Researcher: What surface of the target does this nanobody cover?

Modeller: It covers a largely hydrophobic patch with charged edges, formed by two helices and the N-terminal stretch of the excisionase DUF1233 from Betaproteobacteria. The structures and binding effects here are all computed, so they are plausible guesses rather than measurements.

Researcher: The target sequence is: MDDIVTLPVKWVRADAYCRLTGEPMEAVLKRAQDGIWAAGKHYKRTGPRTLWINLIEATKWVDQQPHVESSFPRGSKSGSGNTAAA

The starting nanobody, numbered sequentially rather than by an antibody scheme, is: QVQLVESGGGMVQPGGSLRLSCAASGFTGRVNFESWVRRAPGKGPEWVSVISVKRGATSYADSVEGRFTISRDNAKNTLYLQMNSLKPEDTALYYCARLVSSGGEVLLYWGQGTQVTVSS

Predicted complex (target, then binder):
């Protein structure tokens, strides 16, 4: 069997996504609100309290984000630089 | 060649238990999630449980929560599903699936499945 099961098996509830990844719900909601994640691709709503996350697309998005080292020299905000994406 | 091989299925009475195993081999990328998916007669595929490989965090479908437990043995590269208090509606072909990041791609892999039949 070489089918990718695309419909129900890739969508998880947002609270499950947060539990699985450790991401706070605020971050997920902000990505949706700000258009960083696209409706129908990274997430979908099936009701006023029912938000679903596409695990495949969310994982692709995370993999594309640059790694940011959390380093706090005196008197500065967190440093950033190019590192391998996680 | 990547391979996922499910085992441990069989026939069992309602209220019984089974433990499914999924042996993985040949994978070189980062494994993000592993899951159990089932397909009951006359129905489309339904995810059953998911585990985050890095975090060990789990999630279950409402229909199985409290009865099924997903786990992994990292040393053996094997995924498990402990199924307790089985019901006839749990009758299905059970697949393991793996979401893997490699070479800038994220791909879902799955095996051939193992049959679970719950009947009196």
């Amino acid at each position: 069997m070489d089918d990718i099961v695309t419909l129900p098996v890739k969508w998880v509830r947002a609270d499950a996504y947060c539990r699985l990844t450790g991401e706070p719900m605020e971050a997920v909601l902000k990505r949706a609100q700000d258009g960083i994640w696209a409706a129908g691709k990274h997430y979908k709503r099936t009701g006023p309290r029912t938000l679903w996350i596409n695990l495949i697309e969310a994982t692709k998005w995370v993999d594309q984000q640059p790694h940011v080292e959390s380093s706090f020299p005196r008197g500065s905000k967190s440093g950033s630089g190019n590192t391998a994406a996680a | 060649q990547v391979q996922l091989v499910e085992s441990g299925g069989g026939m069992v009475q309602p209220g019984g238990s089974l433990r499914l195993s999924c042996a993985a081999s040949g994978f070189t990328g980062r494994v993000n999630f592993e899951s159990w998916v089932r397909r009951a007669p006359g129905k489309g595929p339904e995810w059953v449980s998911v585990i985050s490989v890095k975090r060990g965090a789990t999630s279950y479908a409402d229909s199985v929560e409290g009865r099924f437990t997903i786990s992994r043995d990292n040393a053996k590269n094997t995924l498990y599903l402990q199924m307790n208090s089985l019901k006839p509606e749990d009758t299905a072909l059970y697949y393991c699936a793996r979401l893997v990041s490699s070479g800038g791609e994220v791909l879902l892999y799955w095996g051939q499945g193992t049959q679970v039949t719950v009947s009196s």

Each round makes swaps in the incumbent, the best binder so far. What about Phe33Leu in CDR1, where the phenylalanine rests on the target's Thr21 and Leu55?

Modeller: It is expected to hurt. No reliable pose emerges, so there are no contacts to explain why.

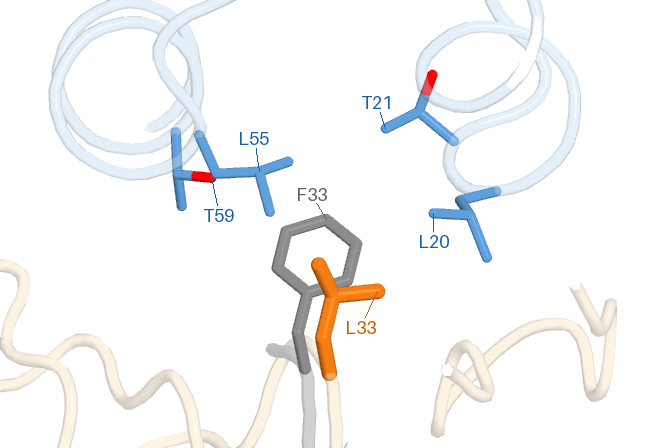
Phe33Leu near target Leu20, Thr21 and Leu55, with the old side chain gray, the new one orange and target residues blue. These views use one predicted model apiece and draw its polar contacts as dashes; the text counts only contacts that most of the models share.

Researcher: And Phe33Tyr+Leu99Phe? Phe33 has those same partners, while Leu99 in CDR3 touches target Leu55, Ile56 and Thr59.

Modeller: Predicted binding is about unchanged, so the starting design stays. Tyr33 meets target Leu20 and Leu55, Phe99 meets Lys10, Leu55 and Ile56, and binder Val106 gains Ile56. The rings seem mostly to trade one contact for another.

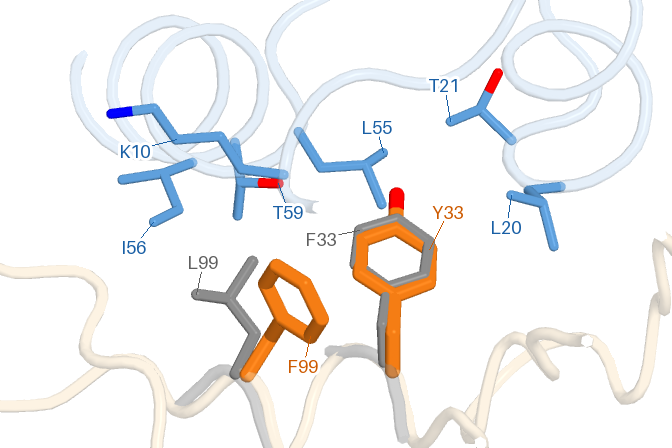
Phe33Tyr+Leu99Phe among target Lys10, Leu20, Leu55 and Ile56.

Researcher: Next is Phe33Met+Val50Leu+Leu108Phe. Phe33 lies on target Thr21 and Leu55, Val50 in CDR2 on Leu20, and Leu108 in CDR3 only grazes Ile4 and Val5.

Modeller: This is predicted to stabilize the complex and becomes the incumbent. Met33 touches target Leu20 and Leu55, Leu50 keeps Leu20, and Phe108 reaches Leu55 and Ile56. Fuller hydrophobic coverage of both helices is a likely reason, though this round cannot divide the credit.

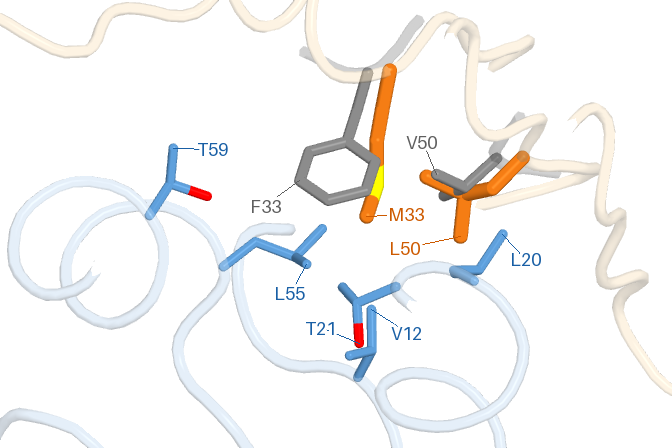
Phe33Met+Val50Leu near target Val12, Leu20, Thr21 and Leu55.

Researcher: What does Ser52Asn do? This CDR2 serine sits against target Leu20 and hydrogen-bonds to its backbone.

Modeller: It is computed to be favorable and is carried forward. Asn52 keeps both interactions, and binder Arg55 now also bonds to that backbone, although some contacts elsewhere go. Asparagine may help arrange the loop around the exposed backbone at the helix end.

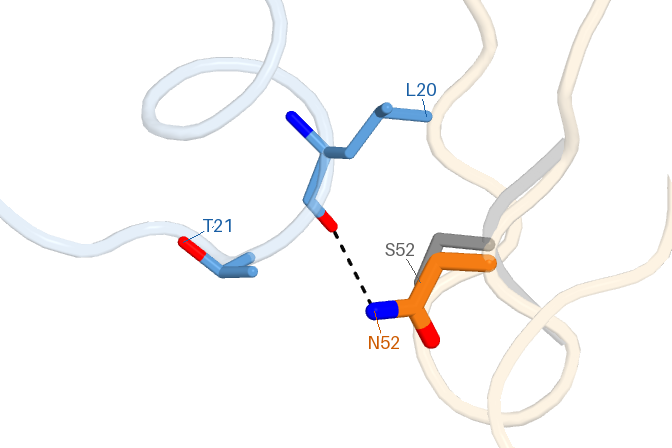
Ser52Asn beside target Leu20 and Thr21.

Researcher: What about Leu50Val, restoring the original residue where leucine touches target Leu20?

Modeller: That is predicted to diminish binding sharply. Val50 still reaches Leu20, so the contacts alone don't explain it. Presumably the longer leucine fills the space more snugly.

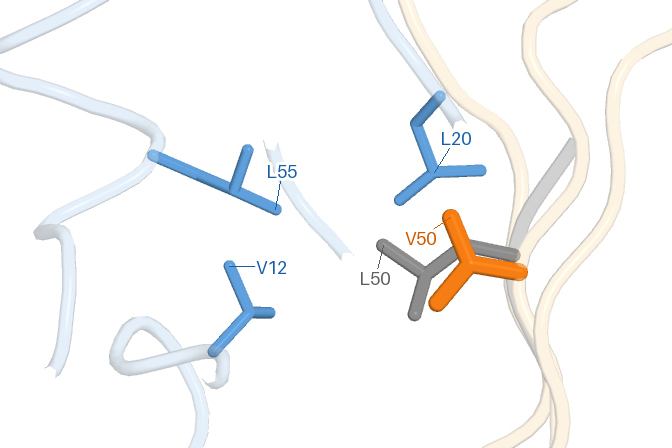
Leu50Val among target Val12, Leu20 and Leu55.

Researcher: And Leu50Ile+Ser59Asp? Both old residues touch target Leu20, and the serine hydrogen-bonds to target Arg19.

Modeller: The variant is predicted to bind worse. Both Leu20 contacts persist, and Asp59 even forms a salt bridge with Arg19. Isoleucine's branching near the backbone may fit poorly, or stripping water from the aspartate may cost more than the bridge repays.

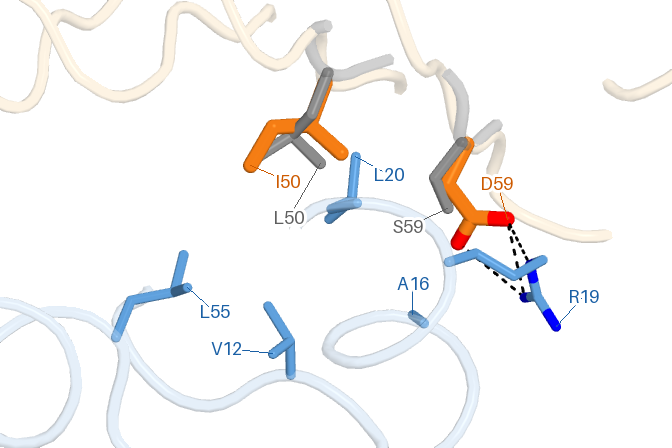
Leu50Ile+Ser59Asp near target Ala16, Arg19 and Leu20.

Researcher: How does Met33Phe+Leu50Val+Phe108Leu fare? Met33 and Leu50 lean on target Leu20, and Phe108 on Leu55 and Ile56.

Modeller: The triple reversal is computed to be unfavorable. Val50 keeps target Leu20, but Phe33 shifts to Leu55 and Leu108 to Ile4. The penalty is smaller than for Leu50Val alone, suggesting that these positions influence one another.

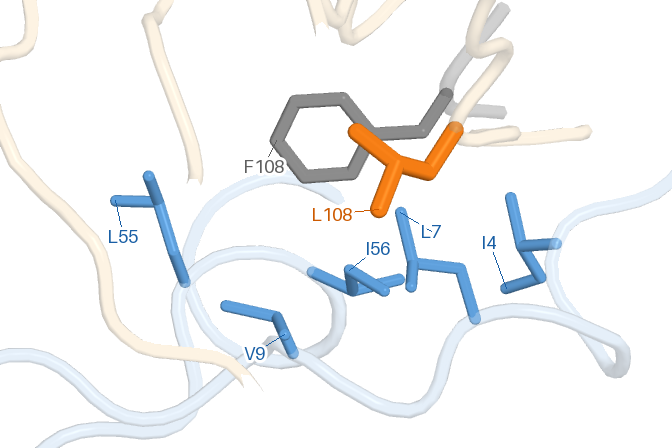
Phe108Leu with target Ile4, Val9, Leu55 and Ile56.

Researcher: Then Val31Pro+Met33Phe+Phe108Leu? Val31 has no lasting partner, Met33 touches target Leu20, and Phe108 covers Leu55 and Ile56.

Modeller: It is expected to hurt badly, and no dependable pose is found. Proline might distort CDR1, since it restricts the backbone even where a side chain touches nothing.

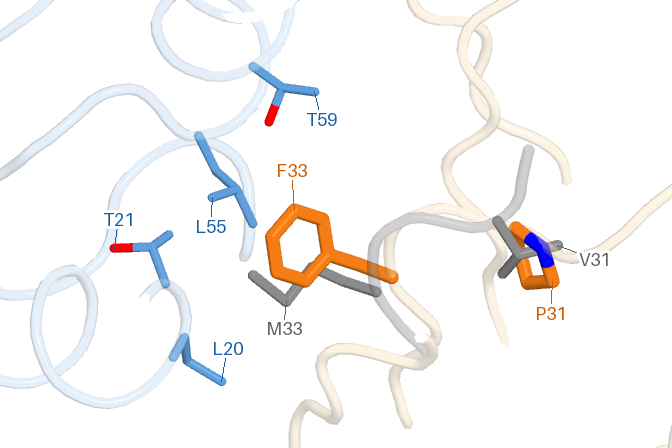
Val31Pro+Met33Phe near target Leu20, Thr21, Leu55 and Thr59.

Researcher: What of Asn32Pro+Met33Leu+Arg55Ser? Asn32 brushes target Thr59, Met33 touches Leu20, and Arg55 bonds to the Leu20 backbone while lying on Thr21.

Modeller: Together they are predicted to destabilize the complex severely. Pro32 still brushes target Thr59 and Leu33 meets Leu20 and Leu55, but Ser55 scarcely reaches Leu20. Losing the arginine's hold may matter, as may a proline in CDR1.

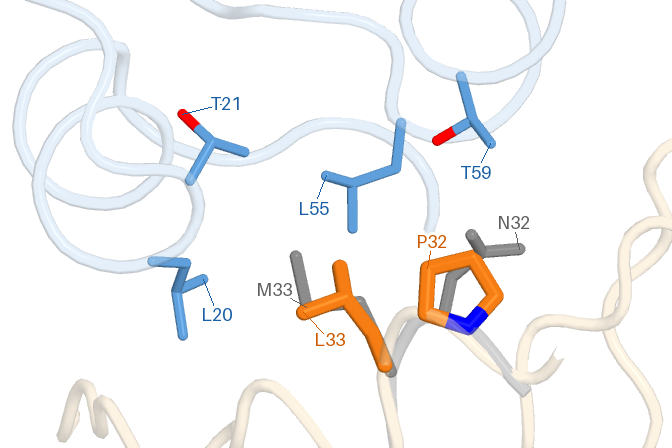
Asn32Pro+Met33Leu beside target Leu20, Leu55 and Thr59.

Researcher: And just Met33Phe+Phe108Leu, with the methionine on target Leu20 and the ring on Leu55 and Ile56?

Modeller: The pair is predicted to diminish binding. Phe33 moves to target Leu55 and Leu108 to Val9, probably leaving the helices less well covered. The loss is milder than with Val31Pro included, which suggests that proline carries its own cost.

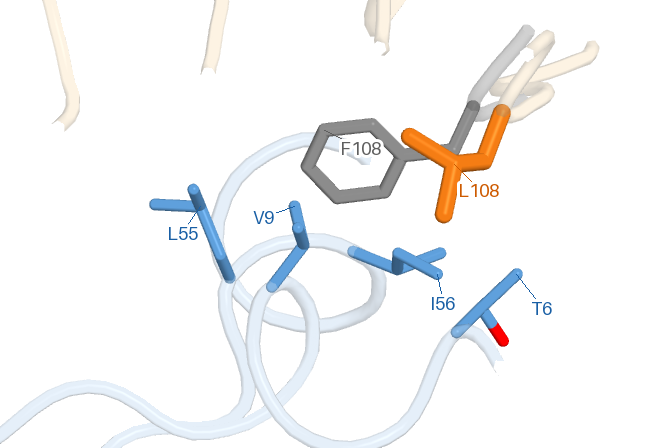
Phe108Leu among target Val9, Leu55 and Ile56.

Researcher: Arg30 in CDR1 forms a salt bridge with target Asp63. What happens with Arg30Tyr?

Modeller: The swap is computed to be roughly neutral, and the incumbent stays. Tyr30 finds no stable partner, while binder Met33 and Leu99 pick up target Leu55. Either that compensates, or the bridge is worth little, as is common for exposed ones.

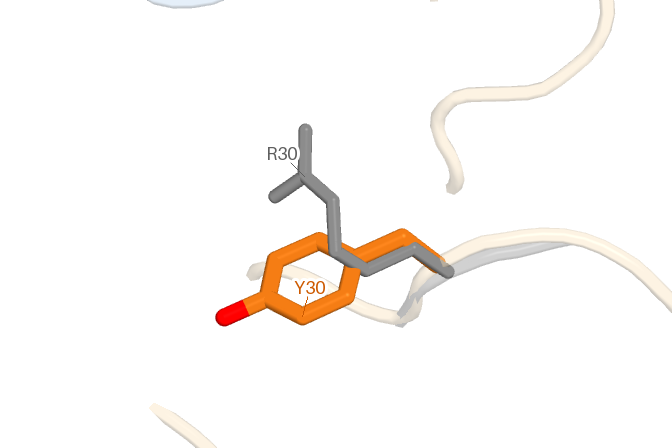
Arg30Tyr, with the old binder laid onto the new pose and no target residue near enough to draw.

Researcher: How about Ser59Trp+Leu107Thr? The serine bonds to target Arg19 and touches Leu20, while Leu107 in CDR3 makes no consistent contact.

Modeller: This is predicted to boost binding, and both swaps enter the incumbent. Trp59 spreads over target Ala16, Arg19 and Leu20, and binder Val37 gains target Val9. Thr107 still has no steady partner, so the broad ring is the likelier cause, though no round separates them.

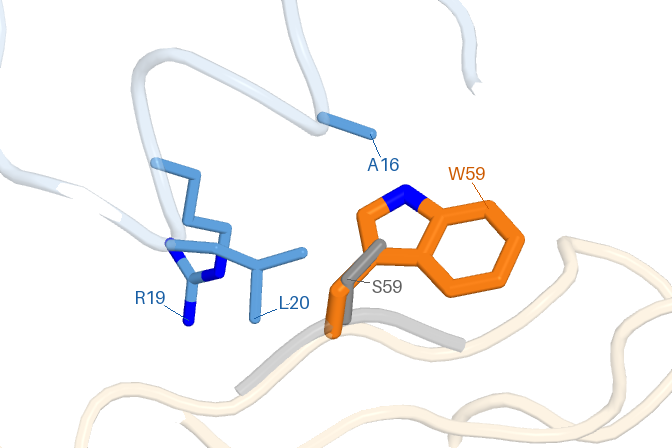
Ser59Trp against target Ala16, Arg19 and Leu20.

Researcher: And Ala57Asp+Phe108Trp? Ala57 in CDR2 touches target Leu20, and Phe108 now contacts Lys10, Leu55 and Ile56.

Modeller: That design is predicted to bind far worse. Asp57 stays on target Leu20, Trp108 keeps only Ile56, and binder Trp47 and Trp59 lose Leu55 and Arg19 respectively. A charge against leucine, an oversized ring, or both could be responsible.

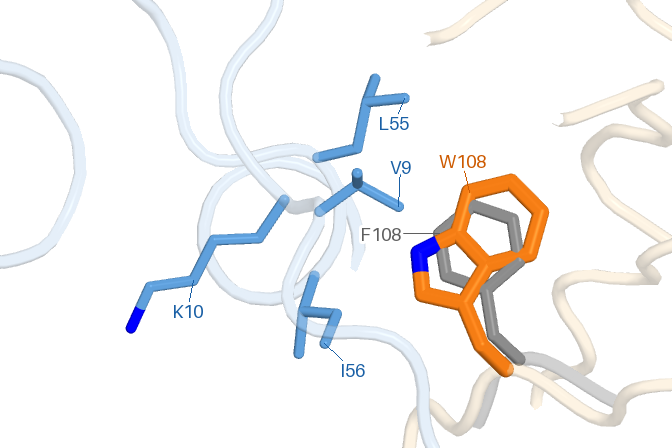
Phe108Trp with target Val9, Lys10, Leu55 and Ile56.

Researcher: What about Asn32Ile+Leu50Gly+Ser101Gly? Asn32 meets target Thr59, Leu50 meets Leu20, and Ser101 hydrogen-bonds to Asp63.

Modeller: The combination is computed to be highly unfavorable, with no trustworthy pose. Glycine removes both a packing side chain and a hydroxyl, and may loosen the backbone. Trouble at position 50 would fit Leu50Val, but it is not isolated here.

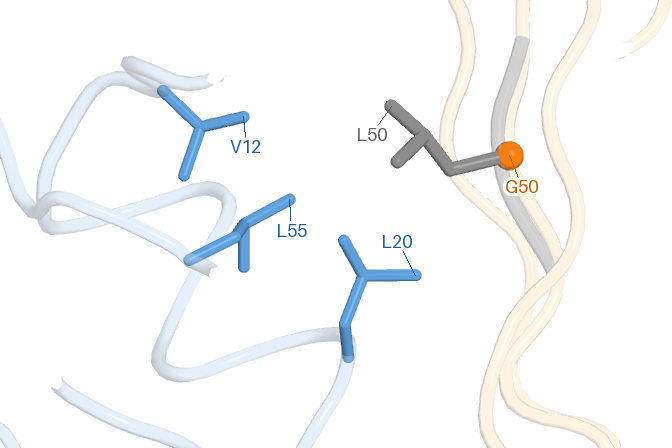
Leu50Gly near target Val12, Leu20 and Leu55, with the variant laid onto the earlier design's pose.

Researcher: Val106 in CDR3 lies against target Ile56, Thr59 and Lys60. What does Val106Glu do?

Modeller: It is expected to hurt a great deal. Glu106 keeps those neighbors but brings its negative charge close to target Asp63. Repulsion and partial burial of the charge probably outweigh any attraction to Lys60.

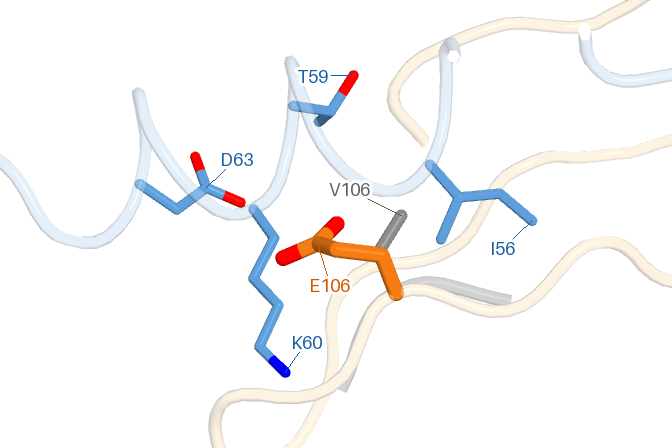
Val106Glu among target Ile56, Thr59, Lys60 and Asp63.

Researcher: And Arg55Gly+Phe108Val? The arginine engages target Thr21 and the Leu20 backbone, and the ring touches Lys10, Leu55 and Ile56.

Modeller: These are predicted to destabilize the complex greatly. Gly55 has no steady contact, Val108 retains only target Ile56, and the binder's framework loses contacts with Val9, Lys10 and Leu55. A new bond from binder Trp110 to the target's Val5 backbone apparently cannot offset the lost packing.

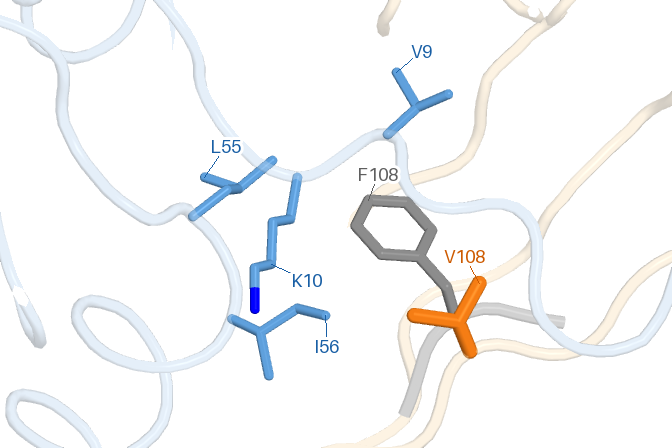
Phe108Val near target Val9, Lys10, Leu55 and Ile56.

Researcher: Which design comes out best overall?

Modeller: The one carrying Phe33Met+Val50Leu+Ser52Asn+Ser59Trp+Leu107Thr+Leu108Phe. It is predicted to bind far better than the start, with a confidently modelled interface.

Its sequence is: QVQLVESGGGMVQPGGSLRLSCAASGFTGRVNMESWVRRAPGKGPEWVSLINVKRGATWYADSVEGRFTISRDNAKNTLYLQMNSLKPEDTALYYCARLVSSGGEVTFYWGQGTQVTVSS

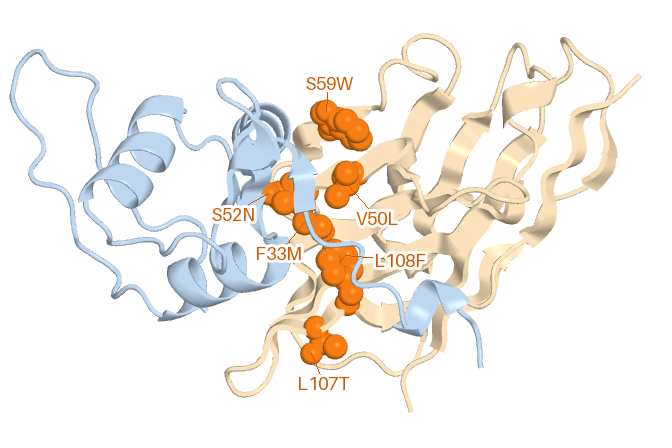
The final complex, with the target pale blue, the binder pale orange and side chains that differ from the start as orange spheres.

Researcher: So what does this target want from a binder?

Modeller: The predictions favor well-fitted hydrophobic side chains on both helices. Around target Leu20, that means leucine at binder position 50, supported by a single swap, along with Met33 and Trp59, supported only in combinations. Binder Asn52 and Arg55 add hydrogen bonds to the Leu20 backbone.

On the other helix, they favor Phe108 over target Leu55 and Ile56, and an uncharged Val106 beside Thr59 and Lys60. Binder Ser101 bonds to target Asp63, whereas the salt bridge from Arg30 appears dispensable. The binder's framework, including Val37, Trp47 and Trp110, covers the target's N-terminal stretch.

They disfavor shortening binder Leu50 or placing an acid at position 106, near target Asp63. With less certainty, because other swaps accompany them, they also argue against proline in CDR1, aspartate against target Leu20, trimming binder Arg55, and replacing Phe108 with either a smaller or a larger side chain.